User: How can a helical minibinder grip a site made mostly of loops, where charged side chains, hydrophobic ones and backbone polar groups lie close together? The target is bacterial Ribonuclease N1.

Target sequence: MARMAAIALLTVSAIGGPAHGYTRPYTPPESSTSTNREQASPTSVIPLSSLPVQAQDVHRRVLSGGPFRYRKDGDVFGNRERLLPRQTRGYYREYTVATPGERSRGARRLVCGGLLVKSPETCFYTADHYQSFQKIDPRR

Starting binder, 87 residues: MTIQGDVERDDKFQALYQMLKNDPAKLREALRNLLNFARFSYQRYRRYRRLARRGINARQNRQLAREYYRMYRQYRRFYRKYARAAQ

Modelled complex:
Amino acid sequence: MARMAAIALLTVSAIGGPAHGYTRPYTPPESSTSTNREQASPTSVIPLSSLPVQAQDVHRRVLSGGPFRYRKDGDVFGNRERLLPRQTRGYYREYTVATPGERSRGARRLVCGGLLVKSPETCFYTADHYQSFQKIDPRR
Amino acid sequence: MTIQGDVERDDKFQALYQMLKNDPAKLREALRNLLNFARFSYQRYRRYRRLARRGINARQNRQLAREYYRMYRQYRRFYRKYARAAQ
């Protein structure tokens, strides 16, 4: 049986010396107890209809499979900071949410997870480049 | 309340299967992802179990190992169910 490279060493813990890149003042919210469930535990839920229209547009594009505006859209999101509910590699994908007037990709993202890319089980929104997330309720 | 959670989860997978049975490409995608998710979950289970046996954050790492083992079993169960139905 072919063994996949166990590259779990990408953990950011003590191996990182002064150049950790992963040593942030922020502790991952995986804080043990809230991730026992399959679904994300909602500490902050926001209606889809209350998000910027650009985020609503990206959400629609996810469900239709594109087209997307940025090369990195649809890439696997690693959840290395464990801000989202714990899942296996490949469960989450990220998408850029355009910021009006911004030349760069900006800081807004949609992150969706599930078994099928075009039928995500859950989606999250960040306006601060993955520093915090709100769970999206697509029914409102 | 575990009984309600199990019923809800089972119902969601039945609905997904009903959607997939008439779309072979999506069914193959789902099966591929189930297998990969099971494999990655098992690899994480083994890693955290090994750390706990070495005494490194043992309580936390045993809990993580149990969580990933539960994921592994769940994905493997669904893989077998859908793979048999696809034949």

Expert: It has to cover nonpolar surface while finding partners for any polar groups it takes out of water. The structures and outcomes here are all computed predictions, not laboratory measurements. Each candidate is compared with the parent, the best design up to that point. Residues belong to the binder unless I assign them to the target.

User: What does S41Y, in helix 2, do?

Expert: It is predicted to be strongly deleterious. S41 only grazes target T88, and with tyrosine there the binder has no reliable placement. The ring probably needs more room than this position offers.

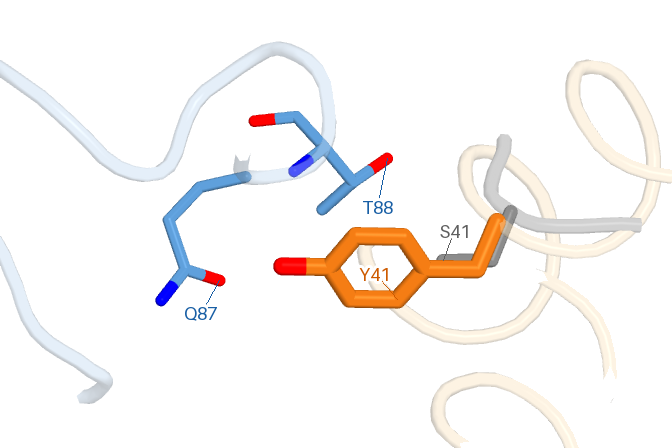
S41Y on the parent's pose, with the old side chain gray, the new one orange and target Q87 and T88 blue. Each close-up shows one of several predicted models, with close polar atoms joined by dashes; only those that persist from model to model count as bonds in the text.

User: And F40V/R47L/Q74H, across helices 2 and 3?

Expert: That candidate ranks far lower, and its docking is uncertain. In the parent, F40 lies against target R89, while R47 and Q74 have no lasting partner. Valine may be too short to cover the arginine, though the three effects cannot be separated.

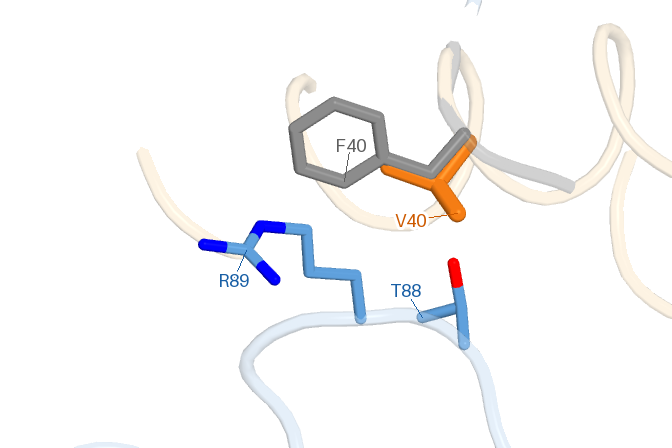
F40V on the parent's pose, beside target T88 and R89.

User: What about F37Y, in helix 2?

Expert: It is computed to be unfavorable. F37 nestles among target T88, G90, Y91 and L115, whereas the tyrosine version has no clear binding mode. The added hydroxyl may crowd that pocket or be buried without a partner.

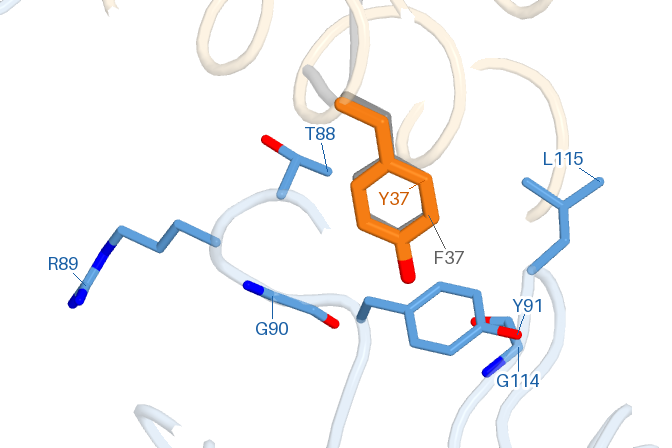
F37Y on the parent's pose, among target T88, G90, Y91 and L115.

User: Suppose helix 3 changes too, with F37Y/Y68E?

Expert: The pair ranks far lower, with no dependable pose. Besides altering F37, it removes the ring that rests on target R86. The drop exceeds that of F37Y alone, suggesting that Y68E adds a cost.

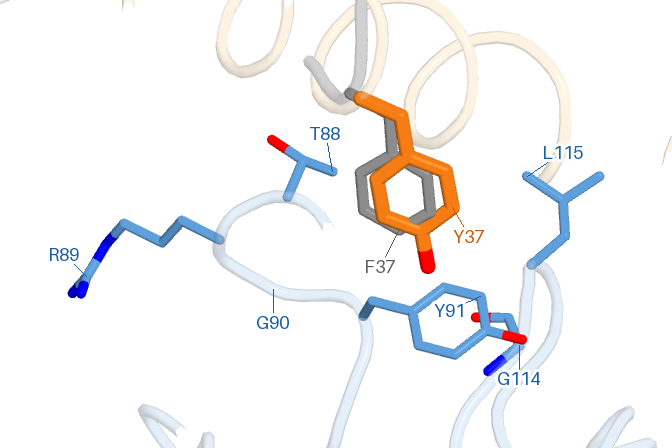
F37Y from this pair, on the parent's pose near target T88, Y91 and L115.

User: How does N33M/F37N/Y48W, all in helix 2, fare?

Expert: It is predicted to be highly deleterious, and no convincing complex emerges. Methionine cannot replace N33's side-chain hydrogen bond to the backbone of target L115, and asparagine lacks F37's nonpolar face. Either loss could matter, while Y48 only brushes target R82.

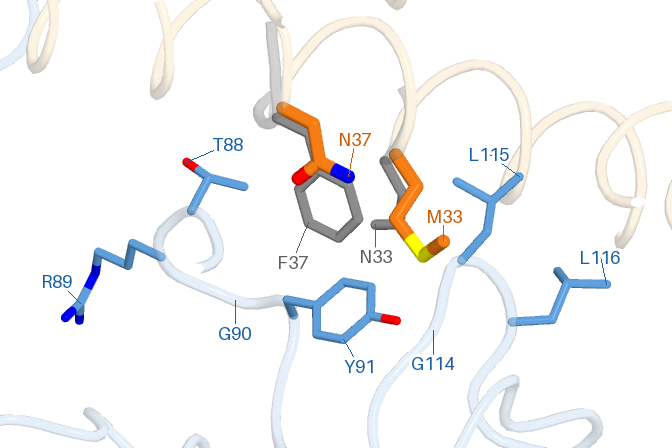
F37N and N33M on the parent's pose, with target T88, Y91, L115 and L116.

User: What happens with E29V/R47I, in the same helix?

Expert: This is computed to be very unfavorable, leaving the placement unresolved. In the parent, E29 leans on target L116 and R47 makes no persistent contact. Both replacements are beta-branched, which might weaken the helix.

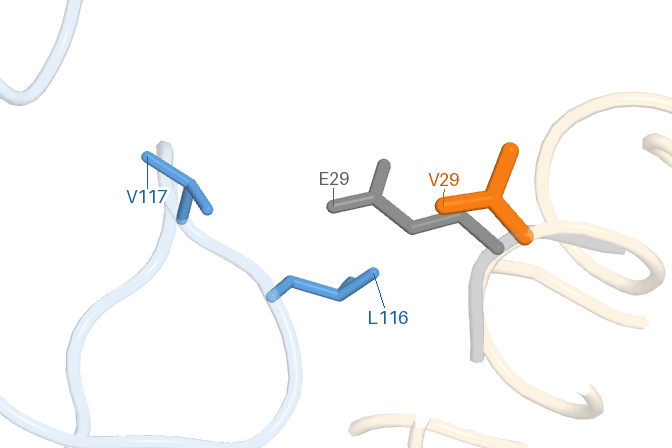
E29V on the parent's pose, next to target L116 and V117.

User: And N33E alone?

Expert: It ranks lower. The hydrogen bond to target L115's backbone disappears, and the binder docks differently, with E33 touching target L116 and K118 and bonding to the backbone of target V117 and K118. The shorter asparagine, which can donate as well as accept hydrogen bonds, seems to suit this loop better.

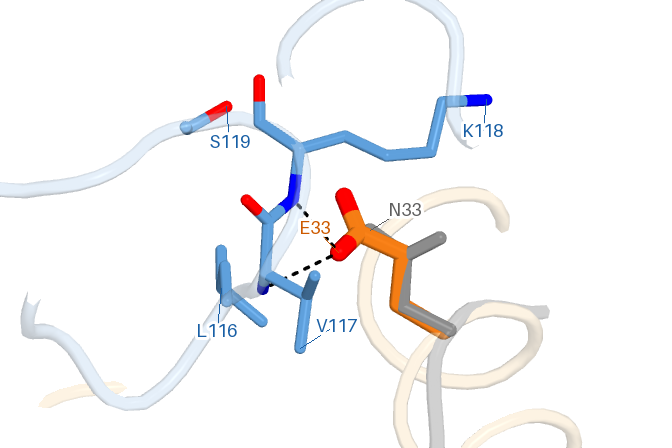
N33E with target L116, V117 and K118, the parent overlaid on the new pose.

User: What comes of F37L/S41A?

Expert: The predicted effect is strongly deleterious, with no settled docking. Leucine may fill F37's pocket less well than a flat ring, and alanine removes a hydroxyl near target T88. Their separate costs are unknown.

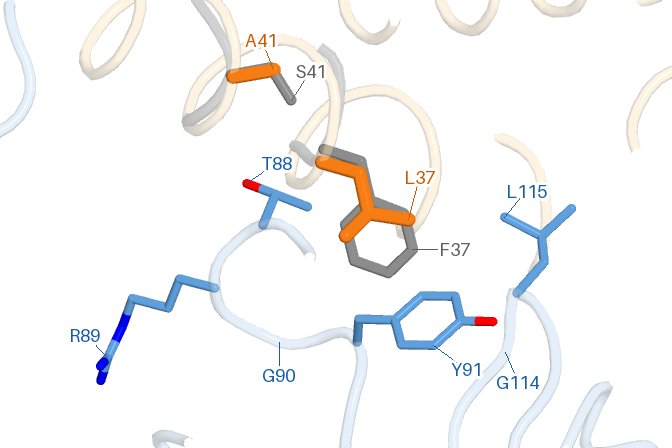
F37L and S41A on the parent's pose, with target T88, G90, Y91 and L115.

User: How about L16F/E29N/Q74A, one in each helix?

Expert: It ranks far lower and cannot be placed reliably. In the parent, L16 skims target L115 and L116, E29 rests on target L116, and Q74 has no regular partner. Disturbed packing around those leucines is one possible cause.

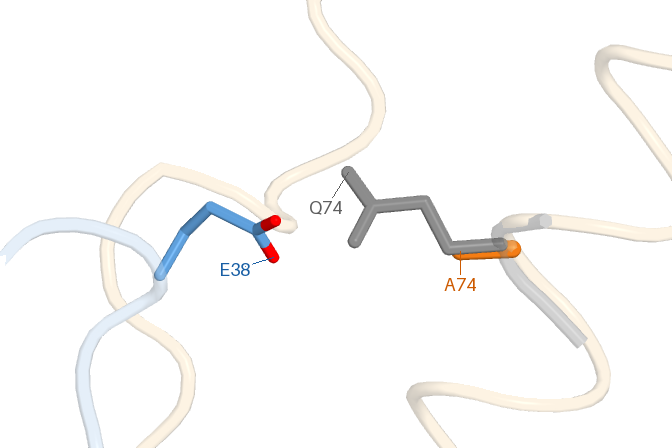
Q74A on the parent's pose, with target E38.

User: What does R44D, in helix 2, do?

Expert: It is predicted to be strongly beneficial, and this candidate becomes the parent. R44 has no stable contact, but D44 forms a salt bridge with target R89. The binder shifts, Q43 gains a hydrogen bond to that arginine, and F13 and L16 settle against target L115. Reversing the charge plausibly turns repulsion into attraction.

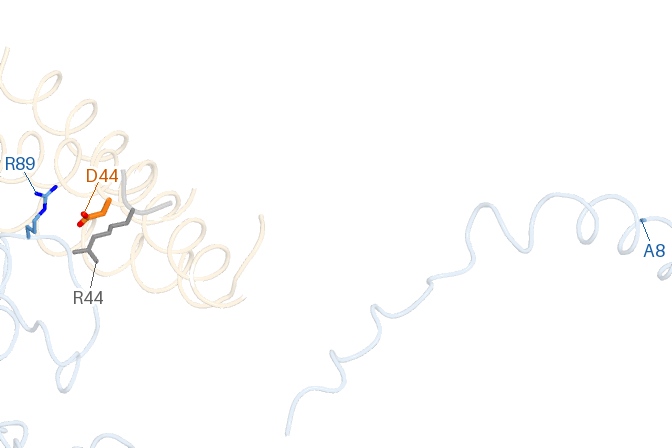
R44D with target A8 and R89.

User: And N33W/Y68Q on that parent?

Expert: It is computed to be very unfavorable, with no trustworthy pose. N33 both touches target L115 and bonds to its backbone, while Y68 lies on target R86. Tryptophan may be too bulky for the first role, and glutamine lacks a ring for the second.

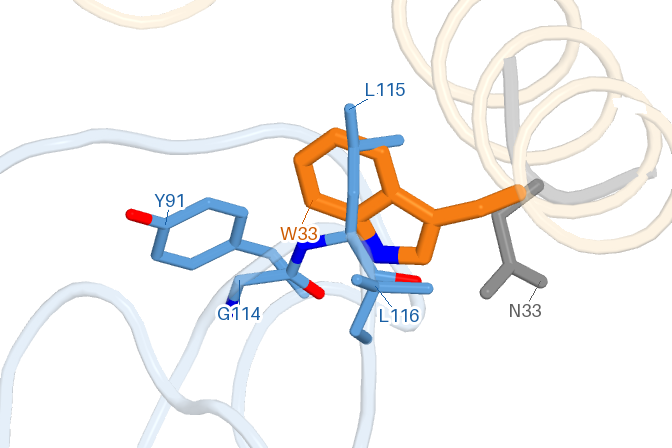
N33W on the parent's pose, near target Y91, G114, L115 and L116.

User: What about F13L/L20V/L35R, in helices 1 and 2?

Expert: This candidate ranks higher, and all three substitutions carry forward. The pose shifts, and the smaller L13 and V20 only graze target L115 and L116, respectively, where their predecessors pack. Position 35 has no lasting contact either way. These contacts do not explain the gain.

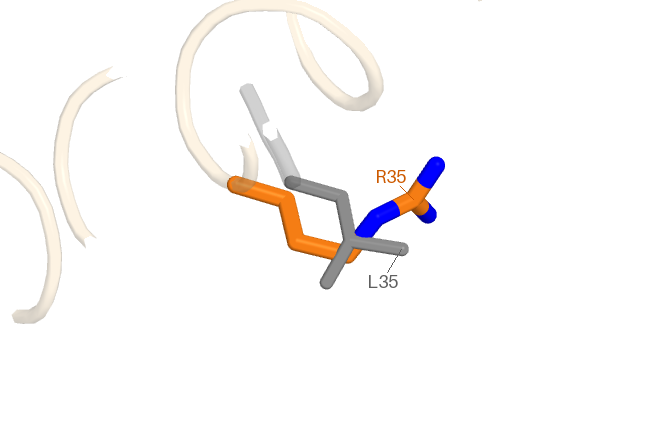
L35R, with no target residue near enough to draw.

User: How does Q4A/R9W/Y68E, in helices 1 and 3, compare?

Expert: It ranks far lower. In a different docking, W9 lies on target Y91, replacing R9's faint contact with target R86 and Q87, and position 4 stays unengaged. E68 trades ring packing on target R86 for a salt bridge, so a new charge pair evidently does not guarantee a better design.

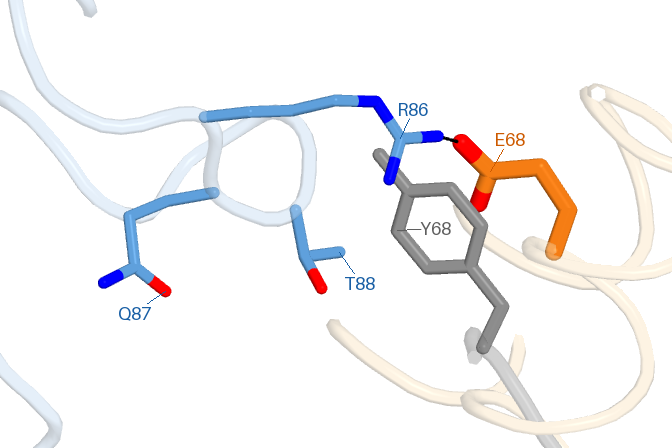
Y68E with target R86, Q87 and T88.

User: What happens with L16I/F40M, in helices 1 and 2?

Expert: The pair is computed to be favorable and gives the new parent. I16 keeps the contacts with target L115 and L116 and adds target E121, while M40 retains target R89 and adds target Y22. As the pose adjusts, N36 touches and hydrogen-bonds to target Y22, F37's backbone bonds to target T88, and K26 leaves target L116. Flexible methionine may fit between its partners better, but neither substitution can take the credit alone.

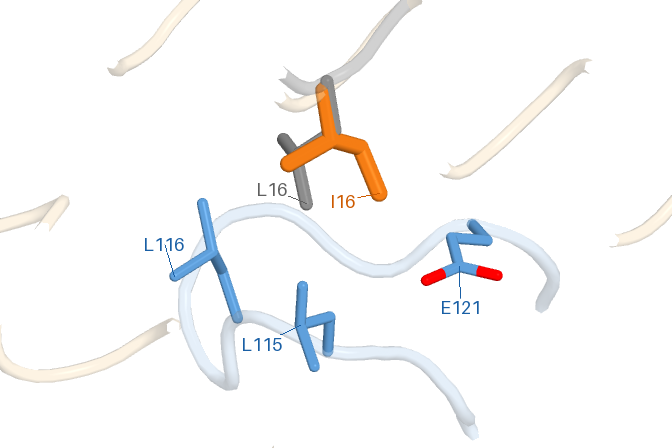
L16I with target L115, L116 and E121, the parent overlaid on the new pose.

User: And R32N/Q60L/R76F, in helices 2 and 3?

Expert: It is predicted to be neutral, so the parent stays. Position 32 remains unengaged, L60 loses Q60's contact with target P28, and F76 finds a new one at target I15. The shift also separates N36 and M40 from target Y22, so gains and losses may cancel.

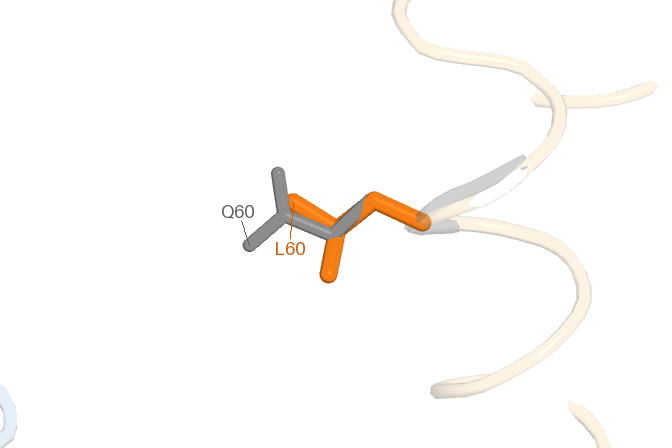
Q60L, with the parent overlaid on the new pose and no target residue near enough to draw.

User: What about N57Y/L64I/E67V, in helix 3 and the loop before it?

Expert: It ranks about level with the parent and is not kept. Position 57 moves from target E30 to target Y26 and P29, and I64 keeps target R86 but loses target P28. Valine gives up E67's salt bridge to target R86, and the target Y22 contacts go as the binder shifts. A new hydrogen bond from Y68 to target R86 may help compensate.

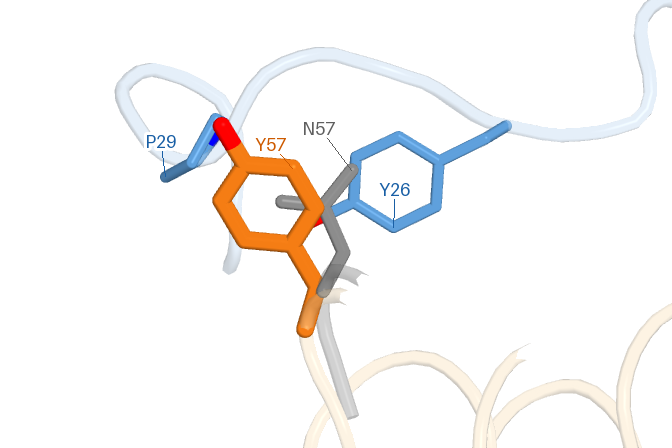
N57Y with target Y26 and P29, the parent overlaid on the new pose.

User: How does R47Q/Y75R, in helices 2 and 3, fare?

Expert: The prediction is strongly deleterious. Position 47 still touches target P25, but R75 exchanges tyrosine's packing on target T88 for a hydrogen bond to target Q87. The binder shifts, breaking the bonds from N36 to target Y22 and from F37's backbone to target T88. Added positive charge may suit this arginine-rich loop poorly.

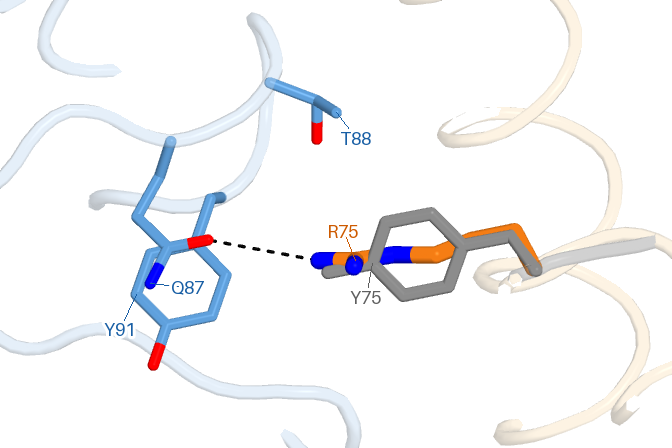
Y75R with target Q87, T88 and Y91, the parent overlaid on the new pose.

User: And D44L/E67R, in the same two helices?

Expert: It is computed to be highly unfavorable. The salt bridges to target R89 and R86 both vanish, as does D44's contact with target P25. R67 pairs with target E38 but sits near the like charge of target R86, and the shifted binder loses its N36 and F37 hydrogen bonds. Lost charge complementarity is the likely cause.

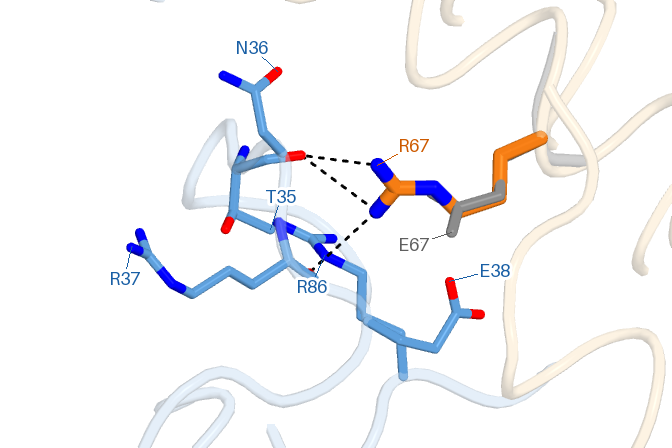
E67R with target E38 and R86, the parent overlaid on the new pose.

User: What does L13A/R73Q/Y82L, in helices 1 and 3, do?

Expert: It ranks lower. Target L115 loses Y82's packing and L13's light touch, while position 73 stays unengaged. In the shifted pose, M19 meets target L116 and Y48 bonds to target R82, but I16 leaves target E121 and N36 leaves target Y22. Thinner cover over target L115 may account for the decline.

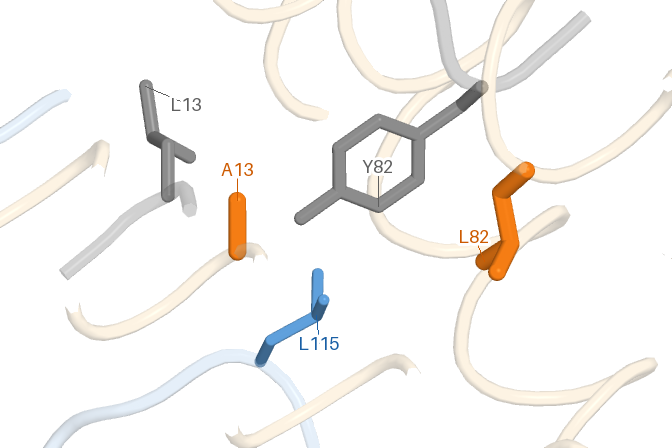
Y82L and L13A with target L115.

User: Which design is best overall?

Expert: The one carrying F13L/L16I/L20V/L35R/F40M/R44D, which ranks far higher than the start and has a confidently predicted interface.

Its sequence: MTIQGDVERDDKLQAIYQMVKNDPAKLREALRNLRNFARMSYQDYRRYRRLARRGINARQNRQLAREYYRMYRQYRRFYRKYARAAQ

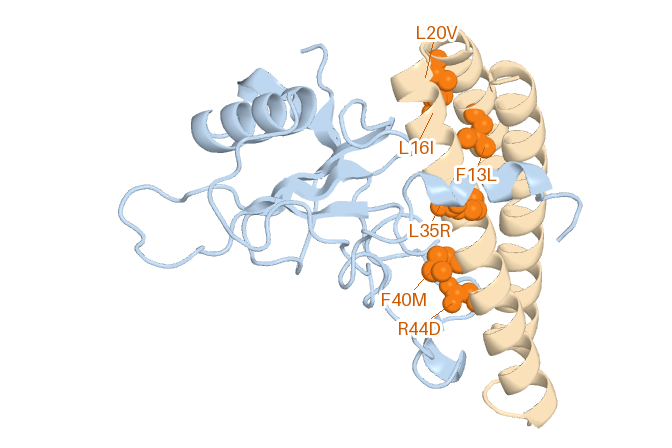
The final complex, with the target pale blue, the binder pale orange and side chains that differ from the start as orange spheres.

User: So what does this target want from a binder?

Expert: The predictions favor an acidic side chain at 44 facing target R89, the clearest gain from a single substitution, with Q43 and M40 around the same arginine. They favor phenylalanine at 37 among target T88, G90, Y91 and L115, asparagine at 33 for the backbone of target L115, and a small residue at 41, where serine ends up hydrogen-bonded to target T88.

Around that center, the best design covers target L115 and L116 with I16, E29, A30, L34 and Y82, and target R86 through T88 with L64, Y68, M71 and Y75. This mostly calls for nonpolar or aromatic surface, though the evidence comes from contacts and combined substitutions. E67's salt bridge and the target Y22 contacts appear negotiable, since a candidate lacking both ranks level.

The predictions argue against bulk at 41, replacing N33 or F37 even with similar residues, stripping the rings from 68 and 75, and placing positive charge beside target R86 or R89.